# Side-chain swaps in a nanobody against a DUF302 protein

The starting design is a nanobody (VHH) of 117 residues. It sits against helices of its target, a DUF302 domain-containing protein from Bacillota, and reaches across to a strand. Every structure and binding effect described here is a computed prediction, not a measurement.

Target sequence: MKEDKAMLFVKKSECSVKTCAHFLKEVLKKRKIPIFAVYDHGENAKTVGMEMPETIVIVFGNPSIGTKLMLENAAIALELPLKIAIWEEDQHTYVATNRLLPLAERYGICEVEILQQMEKLVEELVWLTAMQKRSLC

Starting design: QLQLVESGGGLVQAGGSLRLSCTASGSYDVIGWFRQGPGKEREFVAVIFVPSGSKYYVDSVKGRFTISRDNAKNTLYLQMNSLKSEDTAVYYCAAGNFSLEPGEWYWGKGTRVTVSS

A model of the two together, with the target as the first chain:
């Protein structure tokens, strides 16, 4: 778990996975941040006859920012665009994203300020999404 | 240690206005207001995220409440206009830090707001 905390930023929410996902999509739209994909892993599992707890991943970002990182090292494309996962575990909802600052060392990124700005954005989004109360849904 | 002191609560008629203040000591990444009405759970009202300056409000107060921050005095404000009876609550100043425990909030003691019809 300590290694996971070093790589993940995770918050617990009182709202359902679908409510959190809906809220996050609305915030991204309001901030004019493009959403590139939404993966509903729970629904995908059903298409092959399997059941799993609700799990949704929202993929989003600004291409102009990500391009600067990929010009330094194209391999960082594996980590982009930004993603937030929302899942149910033991009757609780979790909202999480990968920490980005460790990517500077892993990919040899010199423009660390770009990663710092991106990390603050995703931490803000996770924090805000997880803060939602059931009564707001 | 982060300390938060609220003030400005009181009794006000519906349609009236109040301004809450919160003086903060120490550093934080997010600061804002929560409230707890009679027989209800504590709920989010409004926050400011320090890195971006972005402000977020619960839908029920949008257009009526304005959150703001005086950086020099490290003081947070909530201007509450067009108050309704359902705004009656204890209002708590709250602050969080992204680099410490996720989800950790430091709470003030609260200030009571009563909106009478």

Residues are numbered sequentially along each chain, not by an antibody scheme, and all swaps are in the binder.

The binder's Val30, Phe49, Phe98 and Trp105 gather around target Trp127. Nearby, binder Pro51 rests on target Lys120, and binder Phe44 on target Met131. The binder's Ser52 and Tyr56 hydrogen-bond to target Glu124 and Arg31 respectively, while its Pro102 meets the strand at target Lys11.

## Pro51Ala

If the starting design acquires Pro51Ala, which way does binding move?

Result: Upward, the prediction says. Proline and alanine both lie against target Lys120, so the contacts at this position do not explain the gain. Removing proline's ring may let the loop settle more comfortably. This variant becomes the running best.

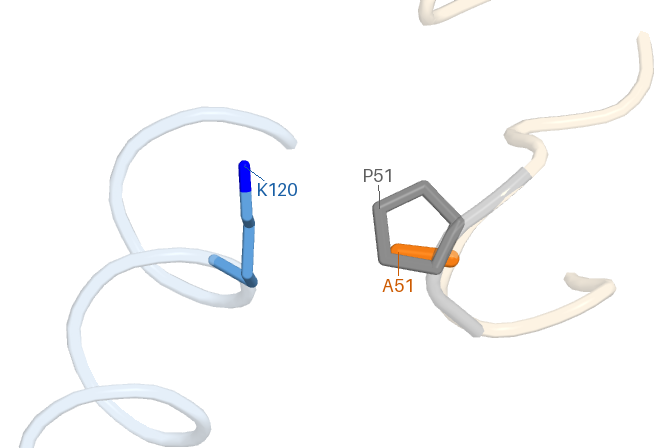
Pro51Ala beside target Lys120, with the old side chain gray, the new one orange and the target's residues blue. Dashes in these pictures mark polar contacts in a single prediction; a bond that most other predictions lack is treated as absent in the text.

## Gly96Ala, Asn97Arg and Ser99Asn

With these three swaps, does the binder hold the target any differently?

Result: Yes, its predicted hold is far weaker. Binder Gly96 and Asn97 only graze target Trp127, as binder Ser99 does target Lys11. The variant has no reliable placement on the target, so its contacts are unknown, and no single swap can be blamed. None is kept.

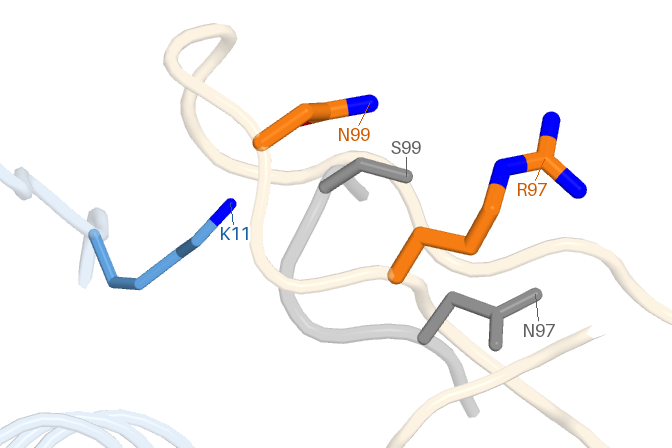
Ser99Asn and Asn97Arg, shown with target Lys11.

## Phe98Ile

Does binding go down after Phe98Ile?

Result: Yes, it is predicted to fall. Binder Phe98 lies against target Phe9, Glu123, Glu124 and Trp127, and its backbone hydrogen-bonds to target Lys11. Isoleucine keeps that bond but loses target Phe9 and Glu123, probably because it cannot span strand and helix as the ring does. Gains elsewhere, including a salt bridge from binder Asp59 to target Lys30, do not compensate. Phe98 stays.

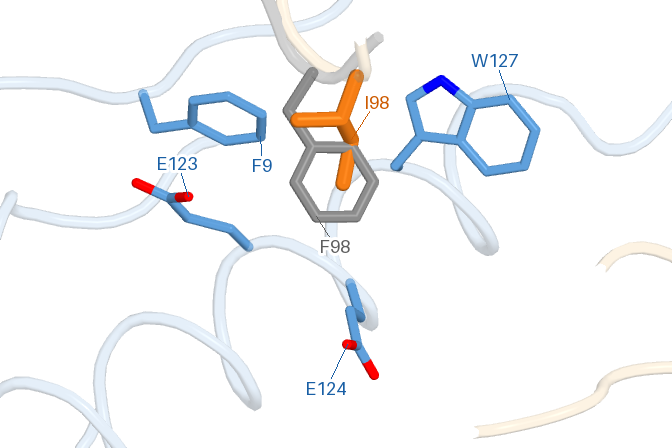
Phe98Ile among target Phe9, Glu123, Glu124 and Trp127.

## Leu100Met, Pro102Lys and Trp105Met

What happens to binding when the binder carries these swaps?

Result: Modelled binding deteriorates. Binder Pro102 nestles against target Lys11, Trp127, Ala130 and Met131, whereas the long, charged lysine meets target Tyr94. Binder position 100 trades a backbone hydrogen bond to target Lys11 for contact with target Ala6, and position 105 moves from target Met131 to Trp127.

The binder shifts and loses further hydrogen bonds to target Lys11 and Lys12. A loosened grip on the strand is a plausible cause, and the swaps are dropped.

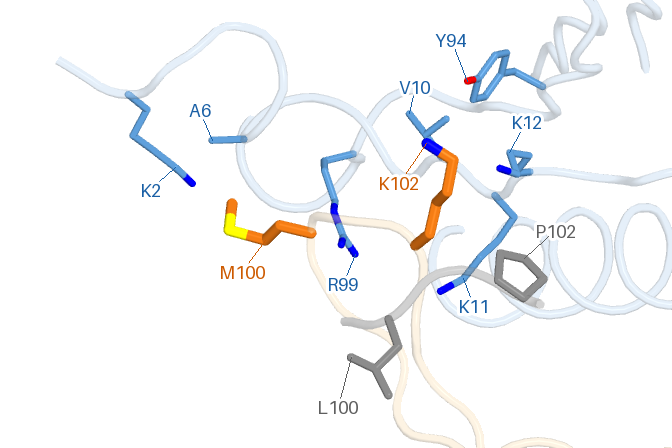
Pro102Lys and Leu100Met near target Ala6, Lys11, Lys12 and Tyr94, with the old binder laid onto the new pose.

## Val47Leu, Phe98Val and Pro102Ser

Which bin fits this variant: stronger binder, weaker binder or no change?

Result: A much weaker binder, by prediction. Binder Val47 only brushes target Met131, but the binder's Phe98 and Pro102 each link the target's strand and helix. No dependable bound arrangement emerges after the swaps. Disturbing both links may be the reason, though the effects cannot be separated here. The running best stands.

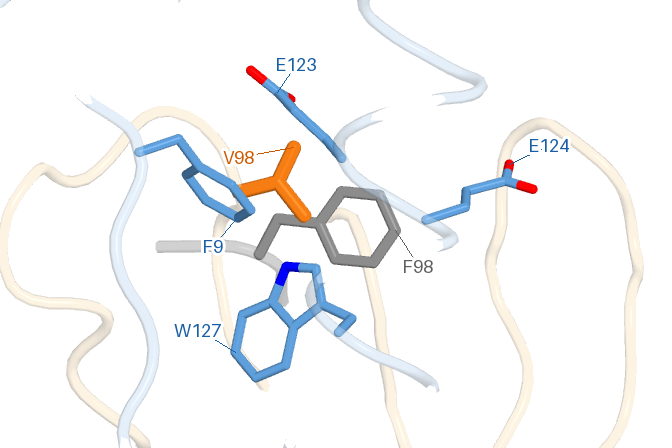
Phe98Val with target Phe9, Glu123, Glu124 and Trp127.

## Phe98Leu

Suppose the running best acquires Phe98Leu alone: where does binding go?

Result: Sharply downward in the model, which cannot place the variant with confidence. Leucine is hydrophobic but lacks the broad, flat ring that meets target Phe9 and Trp127, suggesting that greasiness alone is not enough here. The swap is set aside.

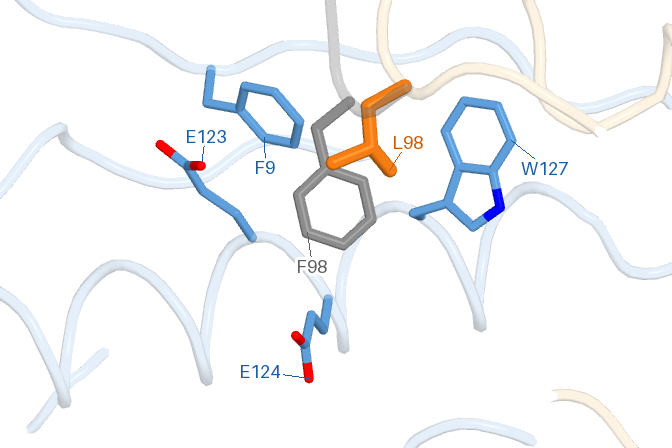
Phe98Leu with target Phe9, Glu123, Glu124 and Trp127.

## Phe49Leu, Ser54Tyr and Phe98Asn

If these swaps go in together, does the binder's grip change?

Result: Yes, it is expected to loosen. Binder Phe49 covers target Glu124, Trp127 and Leu128, while the smaller leucine reaches only Glu124. Binder Tyr54 leans on target Arg31 and Leu128, where serine hardly made contact. Binder Asn98 still touches target Phe9 but replaces ring packing with hydrogen bonds to target Glu123 and Trp127.

The binder shifts, gaining salt bridges to target Lys5 and Arg134 while its Pro102 leaves target Trp127 and Ala130. The new contacts apparently do not repay those lost, and nothing is carried forward.

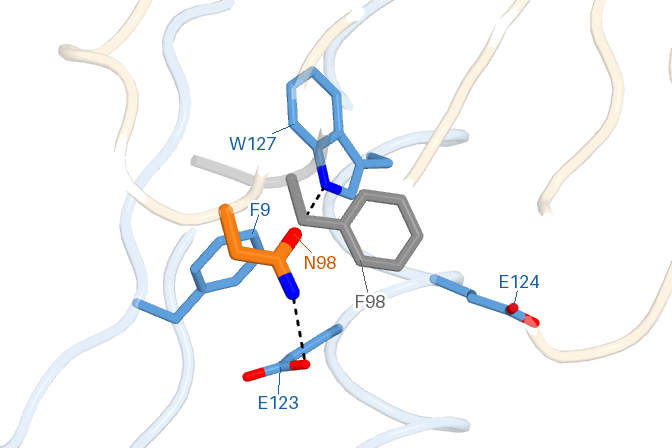
Phe98Asn among target Phe9, Glu123, Glu124 and Trp127.

## Glu104Val

After Glu104Val, does binding drop?

Result: Yes, predicted binding drops steeply, and no convincing complex forms. Binder Glu104 scarcely meets target Trp127, so direct contacts do not explain the loss. The glutamate may help maintain its own loop's shape. It stays.

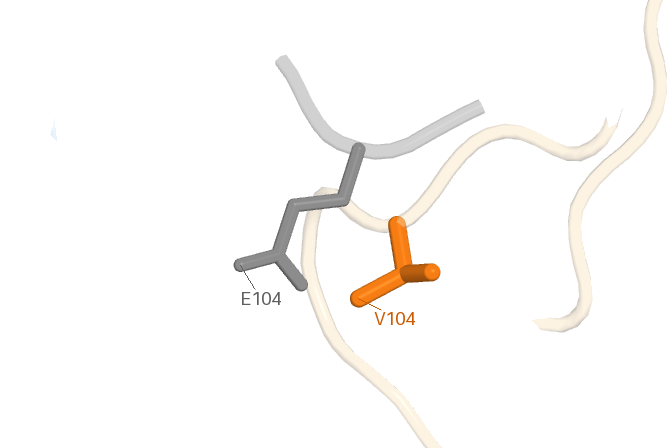
Glu104Val laid onto the earlier design's pose, with no target residue near enough to draw.

## Phe98Val

What becomes of binding when the only swap is Phe98Val?

Result: Computed binding deteriorates badly, leaving the binder's position uncertain. Short, branched valine probably cannot fill the space that phenylalanine occupies between target Phe9 and Trp127. This swap suffices for a large loss, although that does not clear its earlier companions, Val47Leu and Pro102Ser. It is not kept.

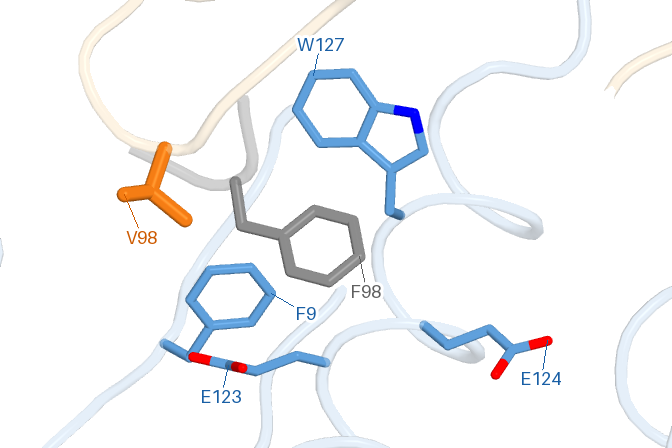
Phe98Val laid onto the earlier design's pose, with target Phe9, Glu123, Glu124 and Trp127.

## Asn97Arg

Where does Asn97Arg alone belong: stronger binder, weaker binder or no change?

Result: Stronger binder, as modelled. Both side chains merely skim target Trp127, so the contacts offer no explanation. The earlier loss alongside Gly96Ala and Ser99Asn therefore seems to come from those swaps or from the combination. Arg97 joins Ala51 in the running best.

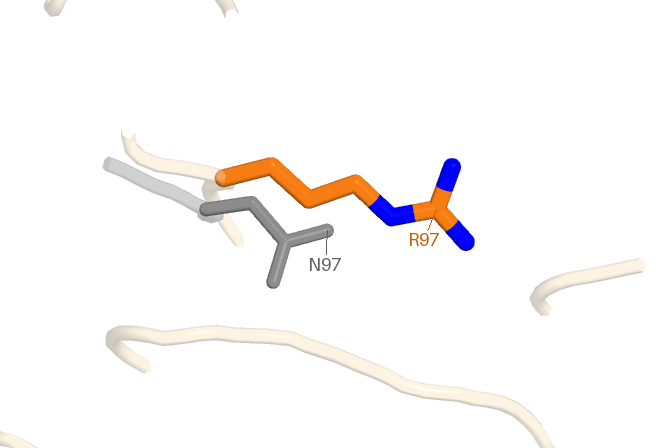
Asn97Arg, with no target residue close enough to draw.

## Val30Leu

If the running best takes on Val30Leu, which direction does binding move?

Result: Downward, according to the prediction. Valine and leucine both rest on target Trp127, so the contacts leave the loss unexplained. The longer side chain may fit less neatly beside the indole ring. The binder keeps Val30.

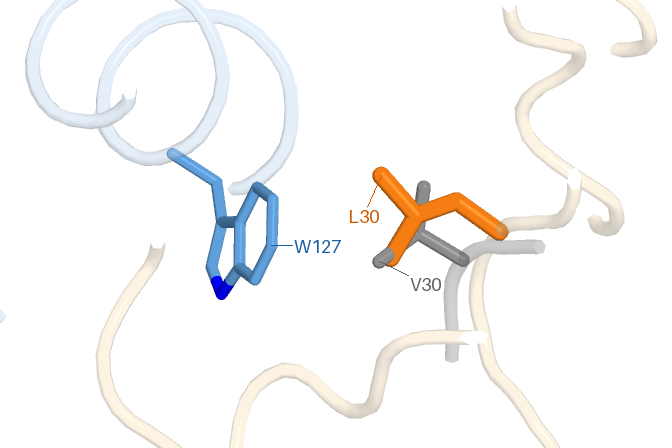
Val30Leu beside target Trp127.

## Lys55Thr, Gly96Ala and Arg97Gly

Does this variant hold onto the target any differently?

Result: Yes, it is predicted to lose much of its hold and has no trustworthy placement. Binder Lys55 makes no lasting target contact, and the binder's Gly96 and Arg97 only graze target Trp127, so lost contacts explain little. Moving a flexible glycine from position 96 to 97 could reshape the loop, but no swap is isolated. All three are dropped.

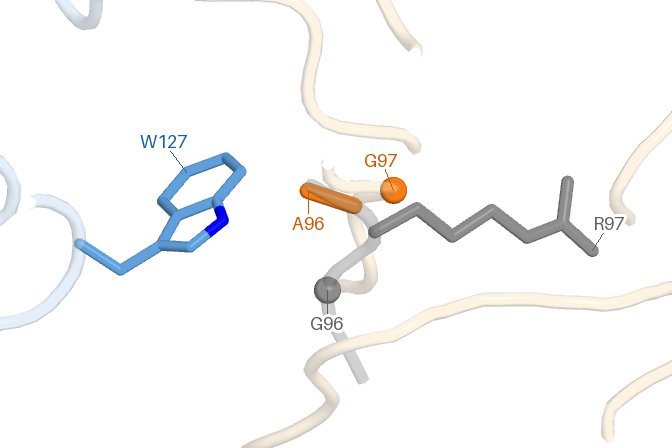
Gly96Ala and Arg97Gly near target Trp127.

## Phe49Val, Leu100Tyr and Glu101Trp

Does binding fall once these swaps are made?

Result: Yes, and by a lot in the model, which finds no clear way to seat the binder. Beforehand, binder Phe49 covers target Glu124, Trp127 and Leu128, the backbone of binder Leu100 hydrogen-bonds to target Lys11, and binder Glu101 bonds to the backbone of target Lys12. Shrinking one side chain may leave a gap at the helix, while two bulky rings may crowd the strand. The running best is unchanged.

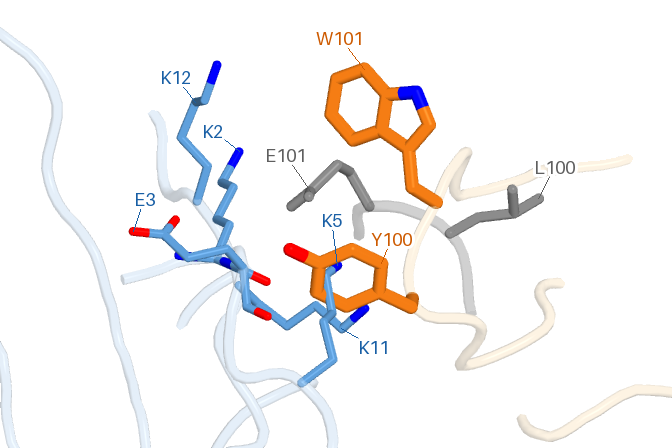
Glu101Trp and Leu100Tyr laid onto the earlier design's pose, with target Lys2, Glu3, Lys5, Lys11 and Lys12.

## Trp105Ile

How does binding fare when the binder carries Trp105Ile?

Result: It is predicted to deteriorate greatly, with no settled arrangement on the target. Binder Trp105 lies against target Met131, and a broad aromatic face suits methionine's flexible, sulfur-containing side chain. Isoleucine may be too small to cover it or to support the surrounding loop. Trp105 stays.

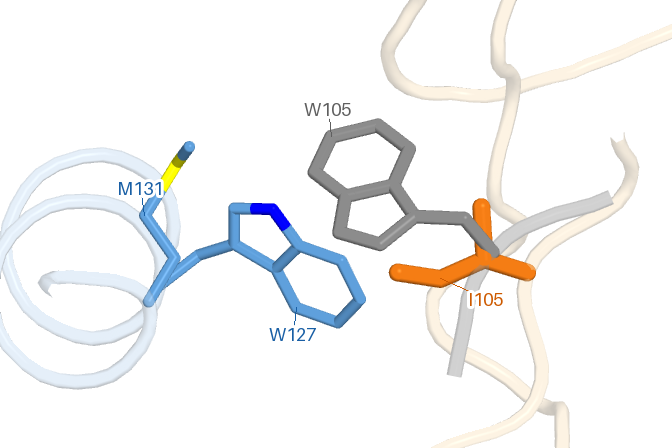
Trp105Ile laid onto the earlier design's pose, with target Trp127 and Met131.

## Phe98Leu with Arg97 in place

With Arg97 now in the binder, does Phe98Leu count as stronger, weaker or no change?

Result: Weaker, by prediction. This time the variant can be placed. Leucine keeps the backbone hydrogen bond to target Lys11 and the contact with target Trp127, but loses target Phe9, Glu123 and Glu124. New contacts elsewhere, such as binder Tyr56 against target Arg31, do not make up the difference. The ring's reach again seems to matter, and Phe98 is retained.

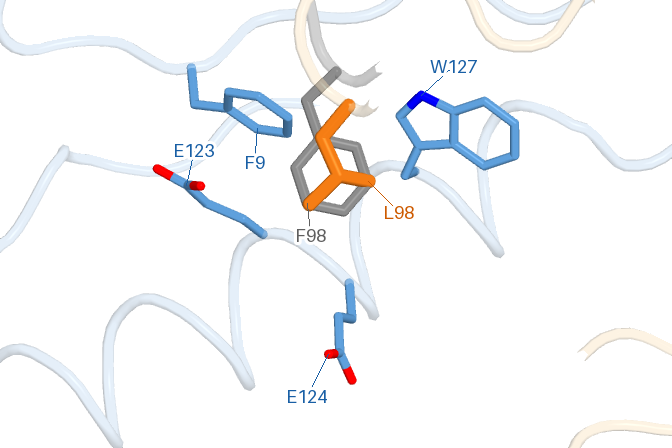
Phe98Leu among target Phe9, Glu123, Glu124 and Trp127.

## Gly96Ile, Phe98Trp and Trp105Phe

Were the running best to acquire these swaps, which way would binding go?

Result: Far downward in the computation, with no credible bound position. The swaps add bulk at binder positions 96 and 98, both near target Trp127, and shrink the ring that meets target Met131. Crowding is possible, but this variant cannot show whether tryptophan alone would be tolerated at 98. None of the swaps is adopted.

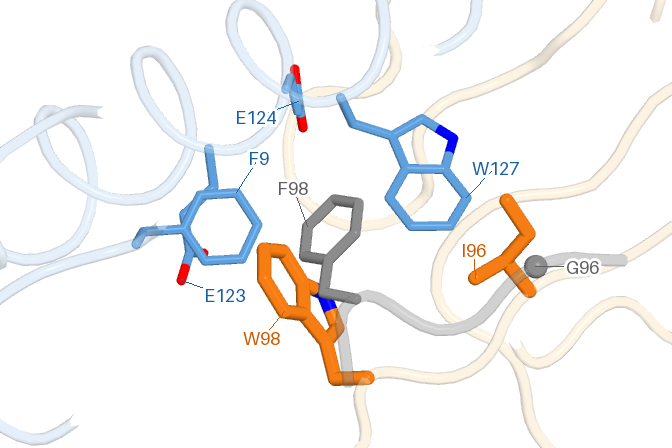
Phe98Trp and Gly96Ile laid onto the earlier design's pose, with target Phe9, Glu123, Glu124 and Trp127.

## Gly96Ala, Phe98Asn and Ser99Asn

With these swapped in, is the binder's hold any different?

Result: Yes, the modelled hold weakens. Binder Ala96 now presses on target Trp127, and binder Asn99 has no stable partner. Binder Asn98 keeps its links to target Phe9 and Lys11, but hydrogen-bonds to target Glu123 and Trp127 instead of packing against them.

As in the other Asn98 variant, the binder shifts: its Glu101 lets go of target Lys12, and its Pro102 leaves target Trp127 and Ala130. The repetition points toward the shared swap without isolating it. The running best stands.

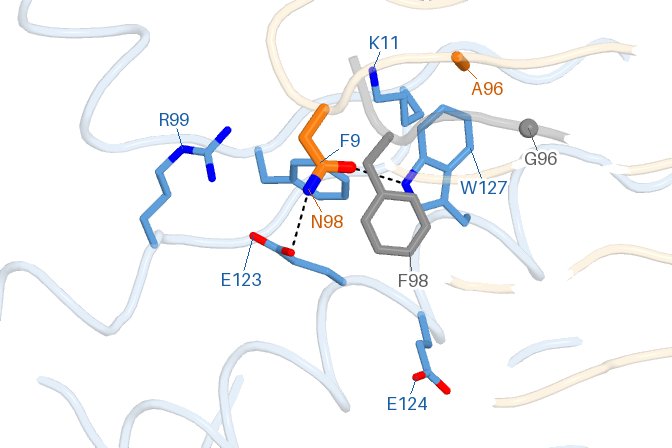
Phe98Asn and Gly96Ala with target Phe9, Lys11, Arg99, Glu123, Glu124 and Trp127.

## Ser52Met, Tyr56Trp and Arg97Ser

Does binding go down after these swaps?

Result: No, predicted binding goes up instead. In the running best, binder Tyr56 touches only target Leu128, whereas tryptophan also reaches target Phe23, Val27 and Lys30. Binder Met52 gives up serine's hydrogen bond to target Glu124 and lies along target Lys120 and Leu121, while binder Ser54 takes over bonding to that glutamate. Binder Ser97, like arginine, hardly meets target Trp127.

Wider coverage of nonpolar helix surface is a plausible reason, though no one swap can take the credit. All three enter the running best.

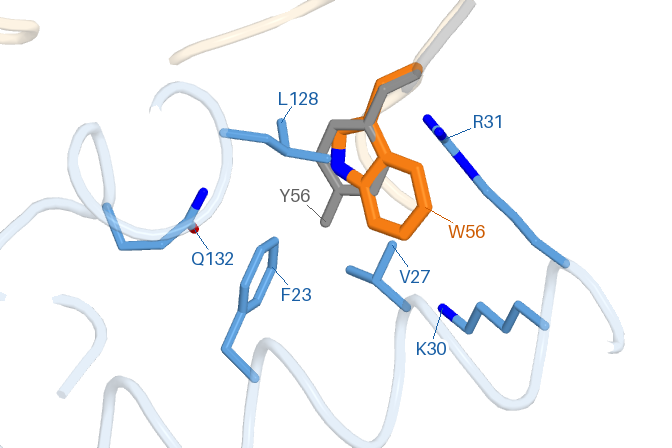
Tyr56Trp with target Phe23, Val27, Lys30, Arg31, Leu128 and Gln132.

## The resulting design

The best design overall differs from the start by Pro51Ala, Ser52Met, Tyr56Trp and Asn97Ser. It is predicted to bind far better than the starting design, and its modelled interface is moderately confident.

Final design: QLQLVESGGGLVQAGGSLRLSCTASGSYDVIGWFRQGPGKEREFVAVIFVAMGSKWYVDSVKGRFTISRDNAKNTLYLQMNSLKSEDTAVYYCAAGSFSLEPGEWYWGKGTRVTVSS

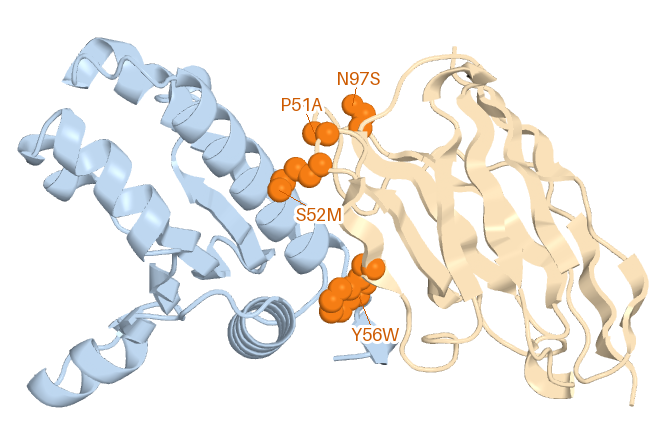
The whole final complex, with the target pale blue, the binder pale orange and the side chains that differ from the start as orange spheres.

## What this target wants from a binder

The predictions favor aromatic and nonpolar cover over the helical surface around target Trp127, Leu128 and Met131. The clearest preference is for phenylalanine at binder position 98, spanning target Phe9 and Trp127. Single swaps also favor tryptophan over isoleucine at binder position 105, valine over leucine at 30, and alanine over proline at 51. The binder's Phe49 and Pro102 contribute broad contacts, although they are changed only in combinations.

At the edges, the favored design hydrogen-bonds to target Lys11 and Lys12 through binder positions 98, 100 and 101. It also pairs a large aromatic at binder position 56 with a flexible nonpolar side chain at 52, leaving a small polar one at 54 to meet target Glu124.

The predictions argue against aliphatic replacements for binder Phe98, and against combinations that pull the binder's Pro102 off the helix or loosen the strand bonds, even when new polar contacts appear. They also favor keeping binder Glu104, a reminder that a residue with almost no target contact is not necessarily free to change.